# Designing a nanobody against a DUF1653 protein

The target is a DUF1653 domain-containing protein from Katanobacteria, and the sequence used may be just one domain of it.

Target sequence: MSHTSQEELQSRIHDACQRVDVSATYFHYKDIDRLKPYKIVSIALDEATEEVCVVYQAQYGERLTWIRTVQDFCSNVEVENVELARFSR

The site combines two parts of the target: a loop running from Tyr29 to Arg34, and a stretch of strand and loop from Val79 to Ser88. Both mix hydrophobic and charged side chains.

The binder is a 126-residue nanobody, numbered sequentially along its chain rather than by an antibody scheme.

Starting sequence: QVQLVESGGGLVQAGGSLRLSCAVSGRISGIFLMGWFRQAPGKEREFVATILTINDRELYADSVKGRFTISRDTAKNMVFLQMNSLKIEDTALYYCAVKIGFSKRSYRDPGAYNYWGQGTQVTVSS

In silico complex, binder last:
């Protein structure tokens, strides 16, 4: 049984919602022409790790639903000595 | 095929201003960088400025920071270079260039760019 309180877990979700705009459309940095939009489905906790995750869905193709930790979703990448957001609106 | 046509070059006195334009036509899909390079006689082509199409982030050579501004018009597929406080050492043939997709080369490396214009001459006199 986890020793993390529900108040602590709810605080982590609240903080994630300040970094991820759940009403916005996001694009992956490799999608240069911005033709592959993603919508945010929810912010959720991984039961095993208690990490906060972003559940997001492609608005193209087979409309697959994906998951990443908030830390990974909001991370930066370096491309040609330039720092870019991994996902941007 | 992508084609680039520069304009706006000319003769200007030191301290003056010029605005260069570059019209980009043809297949425009996948353009990551739109930039400007310059080449003075007897020198290698050097980086001036570039703009990222994904977020309009502007990157400049140290020698032009604060004096030059790169911008673009997405609807018209144009990129611009506003050159203020011009110096004699800014005299060069100025090239517009675009980069398709990503590579392992730096944005400052002319070899990173796939398509080039013919160039427009900028001459700064004392």
């Amino acid at each position: 049984m986890s020793h993390t309180s529900q108040e602590e877990l709810q605080s982590r979700i609240h903080d994630a919602c300040q970094r991820v705009d759940v009403s916005a459309t996001y694009f992956h940095y490799k999608d240069i022409d911005r033709l592959k939009p993603y919508k945010i489905v929810s912010i959720a906790l991984d039961e095993a790790t208690e990490e906060v995750c972003v559940v997001y869905q492609a608005q193209y193709g087979e409309r697959l639903t994906w998951i990443r930790t908030v830390q990974d979703f909001c991370s930066n990448v370096e491309v040609e000595n330039v720092e870019l957001a991994r996902f941007s609106r | 095929q992508v084609q680039l046509v520069e304009s706006g070059g000319g003769l200007v006195q030191a301290g003056g201003s010029l605005r260069l334009s570059c019209a980009v036509s043809g297949r425009i899909s996948g353009i990551f960088l739109m930039g400007w390079f310059r080449q003075a006689p007897g020198k290698e082509r050097e980086f001036v400025a570039t703009i990222l199409t994904i977020n309009d982030r502007e990157l400049y050579a140290d020698s032009v920071k604060g004096r030059f501004t790169i911008s673009r018009d997405t609807a018209k597929n144009m990129v611009f270079l506003q050159m203020n406080s011009l110096k004699i050492e800014d005299t060069a043939l100025y090239y517009c260039a675009v980069k398709i997709g990503f590579s392992k080369r730096s944005y400052r490396d002319p070899g990173a760019y796939n398509y080039w214009g013919q160039g427009t001459q900028v001459t700064v006199s004392s």

All structures and binding outcomes here are computed, and none is measured. Each candidate is made from the baseline, the best design so far, and compared with it. The starting nanobody has no reliably predicted position on the target.

## S29D/R105N

S29D/R105N scores below the baseline. The edits add an acid to CDR1 and remove a positive charge from CDR3. That shift might suit an acid-rich site poorly, but neither design docks convincingly, so no contact can confirm it.

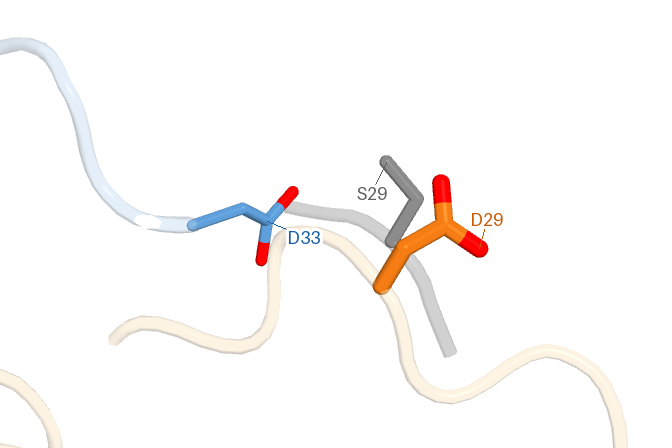
S29D near target Asp33, with the old side chain in gray, the new one in orange and target residues in blue. These views use one predicted model apiece and draw its polar contacts as dashes; the description keeps to bonds found in a majority of the models.

## I31V/F102I

With I31V/F102I, the design scores about level with the baseline. Both edits shrink a hydrophobic side chain, one in CDR1 and one in CDR3. The binding mode remains unresolved, so we learn little about either position, and the baseline stays.

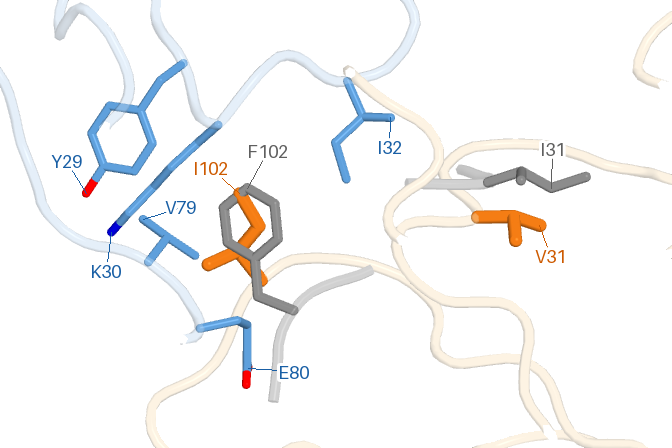
F102I and I31V with target Tyr29, Lys30, Ile32, Val79 and Glu80.

## I54P/R57K

The CDR2 pair I54P/R57K also scores roughly even with the baseline. Proline restricts the backbone, while lysine preserves arginine's charge. No dependable placement emerges, and neither edit is kept.

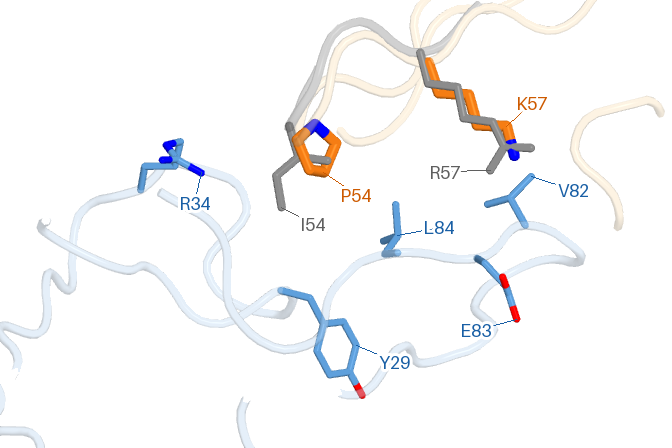
R57K and I54P with target Tyr29, Arg34, Val82, Glu83 and Leu84.

## M34L/N55Q

M34L/N55Q scores above the baseline and replaces it. The model now places the nanobody on the target. In CDR2, Gln55 lies against target Leu84, Ala85 and Ser88 and hydrogen-bonds to the backbone of Ala85. Glutamine is one methylene longer than asparagine, which may bring its amide within reach. Binder Leu34 makes no consistent target contact but could shape the loops from within, so the credit belongs to the pair.

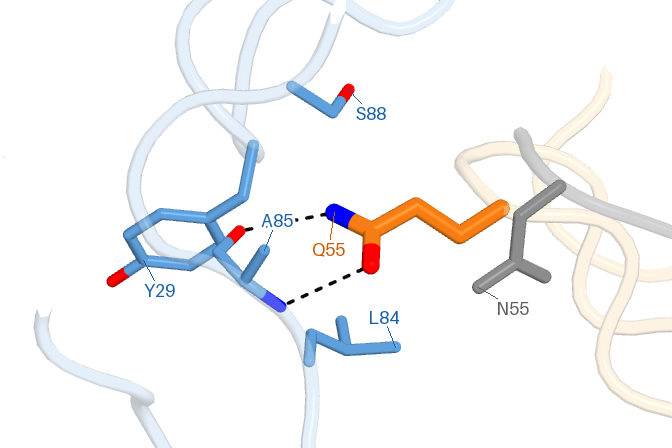
N55Q with target Tyr29, Leu84, Ala85 and Ser88.

## S29Y/R57W/K104Y/S106F

Introducing four aromatic residues, S29Y/R57W/K104Y/S106F scores far below the baseline, and the docking becomes uncertain. Binder Arg57 had rested on target Val82 and Leu84 and hydrogen-bonded to the Glu83 backbone, an arrangement a rigid tryptophan may not reproduce. The other three positions only grazed target acids: Asp33, Glu78 and Glu80. Added bulk and the loss of two positive charges could both contribute.

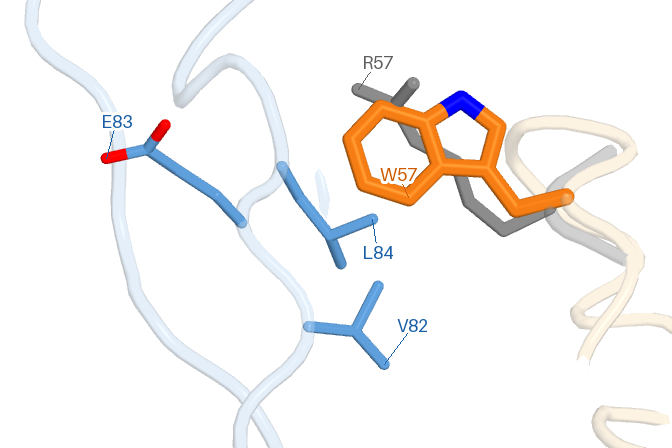
R57W laid onto the earlier design's pose, with target Val82, Glu83 and Leu84.

## S29H/Q55T

S29H/Q55T scores far below the baseline too, leaving no clear binding mode. Binder Ser29 only brushed target Asp33, whereas Gln55 supplied packing and the bond to the target's Ala85 backbone. A short, branched threonine probably cannot span that distance, though the histidine may share the blame.

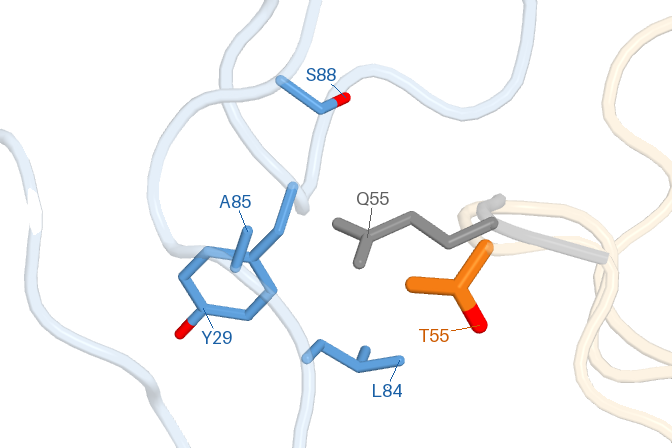
Q55T laid onto the earlier design's pose, with target Tyr29, Leu84, Ala85 and Ser88.

## S29V/F32E/T53I/Y107E

The combination S29V/F32E/T53I/Y107E scores well below the baseline and cannot be placed reliably. Binder Phe32 had packed against target Ile32, and Tyr107 against target Glu80. Glutamates would put one charge beside a hydrophobic residue and another beside a like charge. These are plausible costs, although the edits at binder Ser29 and Thr53, both marginal contacts, cannot be excluded.

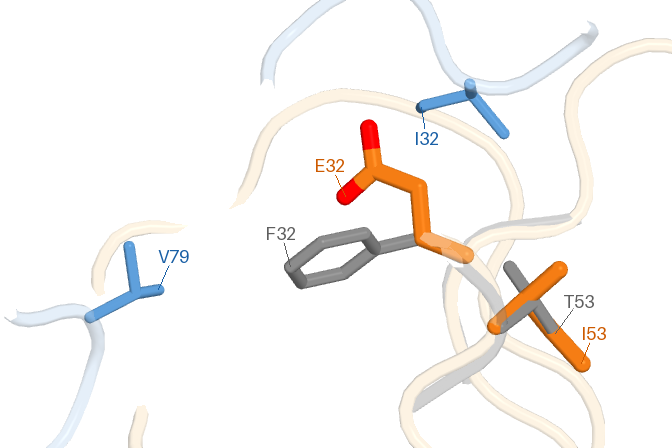
F32E and T53I laid onto the earlier design's pose, with target Ile32 and Val79.

## G101I/S106L

In CDR3, G101I/S106L scores far below the baseline. Binder Gly101 and Ser106 had made only glancing contact with target Ile32 and Glu80, respectively, yet the predicted complex loses definition. A light contact need not mean spare room: larger side chains may crowd the loop, and replacing glycine limits its backbone angles.

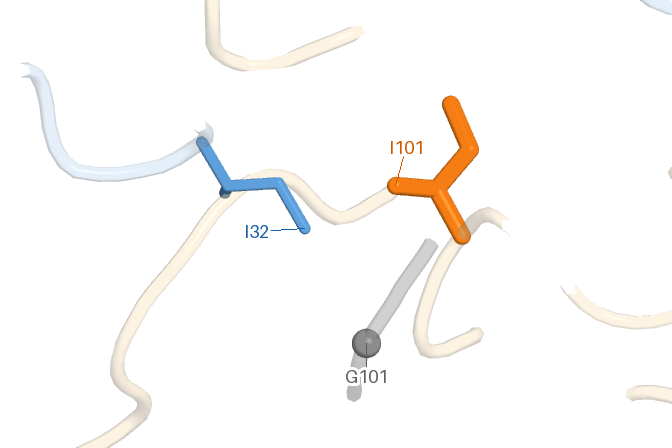
G101I laid onto the earlier design's pose, with target Ile32.

## I31S/Y107S

I31S/Y107S, which substitutes two serines, scores below the baseline and has no settled placement. Binder Ile31 was at the fringe of target Ile32 and Asp33, while Tyr107 lay against target Glu80. Serine offers little packing surface, so losing the ring is a reasonable, though untested, explanation.

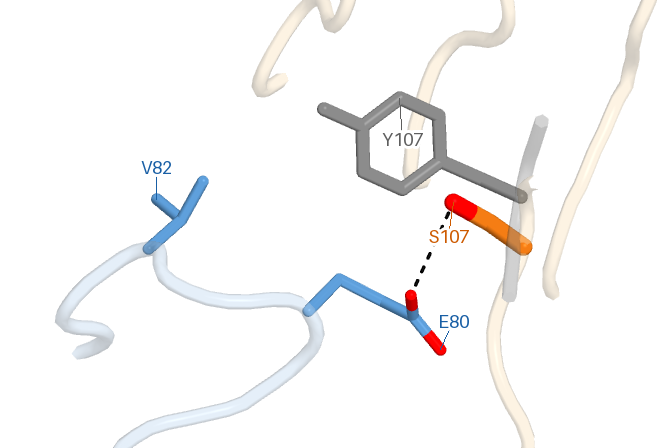
Y107S with target Glu80 and Val82.

## Q55D/F102I

Q55D/F102I scores below the baseline, again without a trustworthy docking. Aspartate is shorter than binder Gln55 and lacks the amide that can donate a hydrogen bond to the target's Ala85 backbone. Binder Phe102 had covered target Tyr29, Lys30 and Val79, a broad patch for isoleucine to fill. F102I came earlier in a neutral pair, but that baseline had no defined interface to lose.

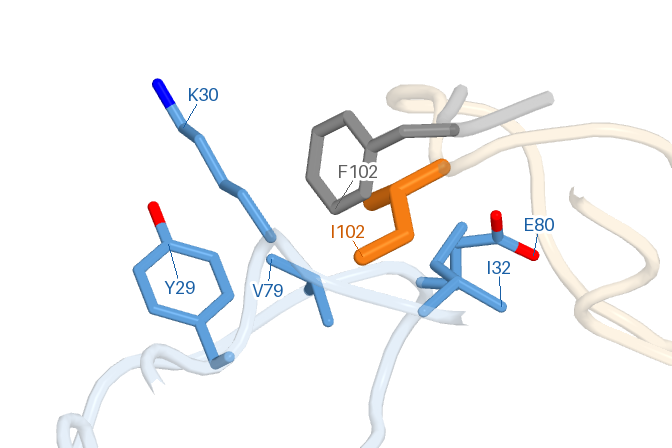
F102I with target Tyr29, Lys30, Ile32, Val79 and Glu80.

## L52V/S103D

L52V/S103D scores above the baseline, and both edits carry forward. Binder Val52 retains leucine's packing on target Val82 and Leu84. Where binder Ser103 skimmed target Val79, Asp103 forms a backbone hydrogen bond to target Glu80, despite bringing two negative charges close together.

Other binder residues adjust as well. Phe32 gains packing on target Leu84, Lys99 gains packing on Glu80, and Ile54 makes a backbone hydrogen bond to Arg34. Meanwhile, binder Arg57 and Tyr107 stop packing on target Leu84 and Glu80, respectively. The gain may reflect this overall reseating more than either new side chain.

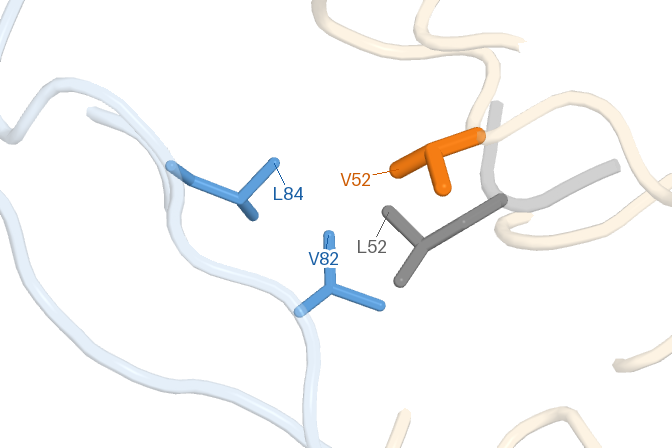
L52V with target Val82 and Leu84.

## K99Y

The single edit K99Y scores far below the baseline. In CDR3, Lys99 had packed against target Glu80 and formed a salt bridge with it. Tyrosine is neutral and bulky, and with it the model no longer finds a reliable complex. The loss belongs to this position alone, and it suggests that pairing with Glu80 helps anchor the nanobody.

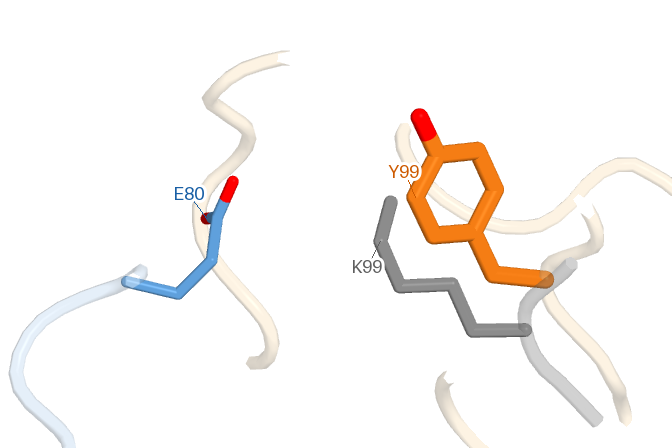
K99Y with target Glu80.

## V52M/Q55Y

Enlarging two CDR2 residues, V52M/Q55Y scores far below the baseline and leaves the docking unresolved. Methionine may fit less well than binder Val52 against target Val82 and Leu84. Tyrosine probably cannot mimic the way binder Gln55 reaches the target's Ala85 backbone. Threonine, aspartate and tyrosine have each replaced this glutamine in losing candidates, though always alongside another edit.

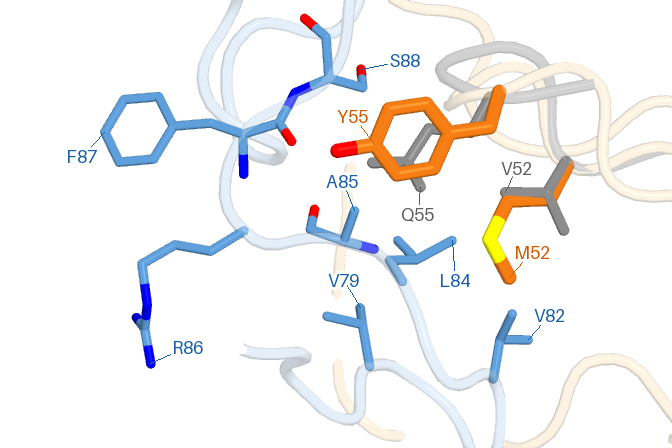
Q55Y and V52M laid onto the earlier design's pose, with target residues including Val82, Leu84, Ala85 and Ser88.

## I54M

On its own, I54M scores above the baseline and is adopted. Binder Ile54 had packed on target Tyr29, Ile32 and Leu84. Met54 keeps only the Ile32 packing, along with the backbone hydrogen bond to target Arg34. Binder Lys104 gains a backbone hydrogen bond to target Glu80, while binder Phe32 loses packing on Glu80 and Leu84, and Lys99 on Glu80. Flexible, unbranched methionine may let the loops settle better, but the contacts do not clearly explain the gain.

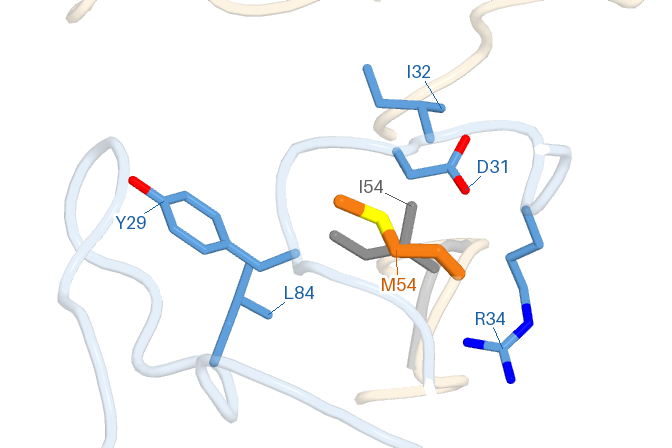
I54M with target Tyr29, Asp31, Ile32, Arg34 and Leu84.

## S29K/F32Y/R57K/R108N

S29K/F32Y/R57K/R108N scores above the baseline, so all four edits are retained. The ring at binder position 32 shifts from target Val79 to target Ile32. Binder Lys57 preserves arginine's hydrogen bond to the target's Glu83 backbone. Binder Lys29, like the serine before it, only grazes target Asp33, though its charge may suit that neighbor. Binder position 108 has no lasting contact before or after, and Val52 loses its packing on target Val82. No single edit can be credited.

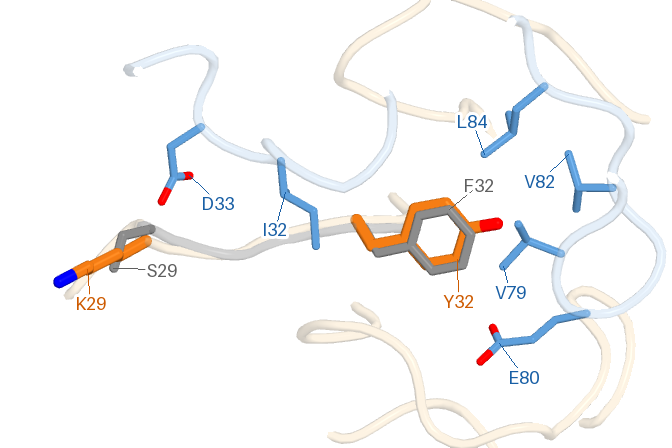
F32Y and S29K with target Ile32, Asp33, Val79, Glu80, Val82 and Leu84.

## K29G/M54F

K29G/M54F scores below the baseline, which stands. Binder Phe54 keeps methionine's current packing on target Ile32 and Arg34 and the backbone bond to Arg34, and it adds packing on target Tyr29. Binder Gly29 still just brushes target Asp33. More contact is therefore no guarantee of stronger predicted binding. A stiff ring, a lost charge or a looser CDR1 could be responsible, but the contacts do not decide it.

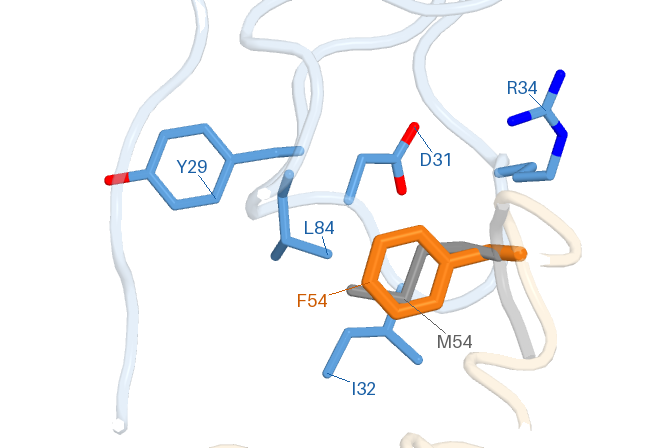
M54F with target Tyr29, Asp31, Ile32, Arg34 and Leu84.

## The resulting design

The best design carries S29K/F32Y/M34L/L52V/I54M/N55Q/R57K/S103D/R108N. It scores far above the starting nanobody, and its interface is predicted with confidence.

Final sequence: QVQLVESGGGLVQAGGSLRLSCAVSGRIKGIYLLGWFRQAPGKEREFVATIVTMQDKELYADSVKGRFTISRDTAKNMVFLQMNSLKIEDTALYYCAVKIGFDKRSYNDPGAYNYWGQGTQVTVSS

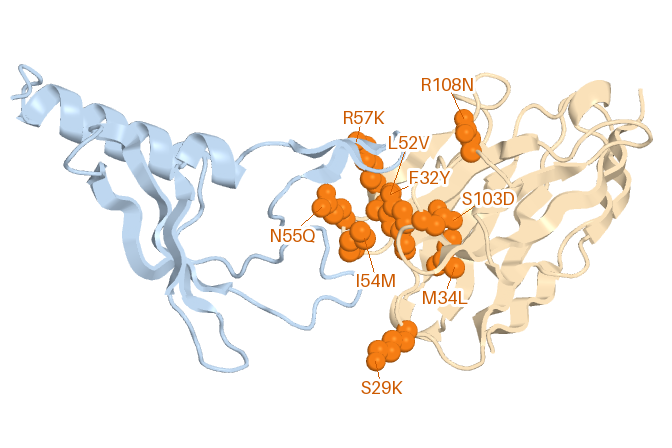
The whole final complex, with the target in pale blue, the binder in pale orange and side chains that differ from the start as orange spheres.

## What this target wants from a binder

Around target Glu80, the predictions favor a positive partner and backbone hydrogen bonds. Binder Lys99 supplies the salt bridge, while Asp103, Lys104 and Tyr107 bond through their backbones. Binder Ser106 hydrogen-bonds to target Asn81, and Tyr107 rests on Asn81 and Val82.

Along the target's strand, they favor modest hydrophobic side chains beside long hydrogen-bond donors. Binder Val52 and Leu59 cover target Leu84 and Val82, respectively, while Gln55 and Lys57 reach the backbones of target Ala85 and Glu83.

Around target Ile32, they favor aromatic rings at binder positions 32 and 102 and a flexible methionine at 54. Binder Phe102 also spans target Lys30, Val79 and Glu80, and the backbones of binder Gly30 and Met54 bond to target Asp33 and Arg34.

The predictions argue most directly against trading binder Lys99 for tyrosine. From combined edits, they also discourage replacing Gln55, adding bulk at 101 and 106, and exchanging the rings at 32, 102 or 107 for smaller or acidic residues.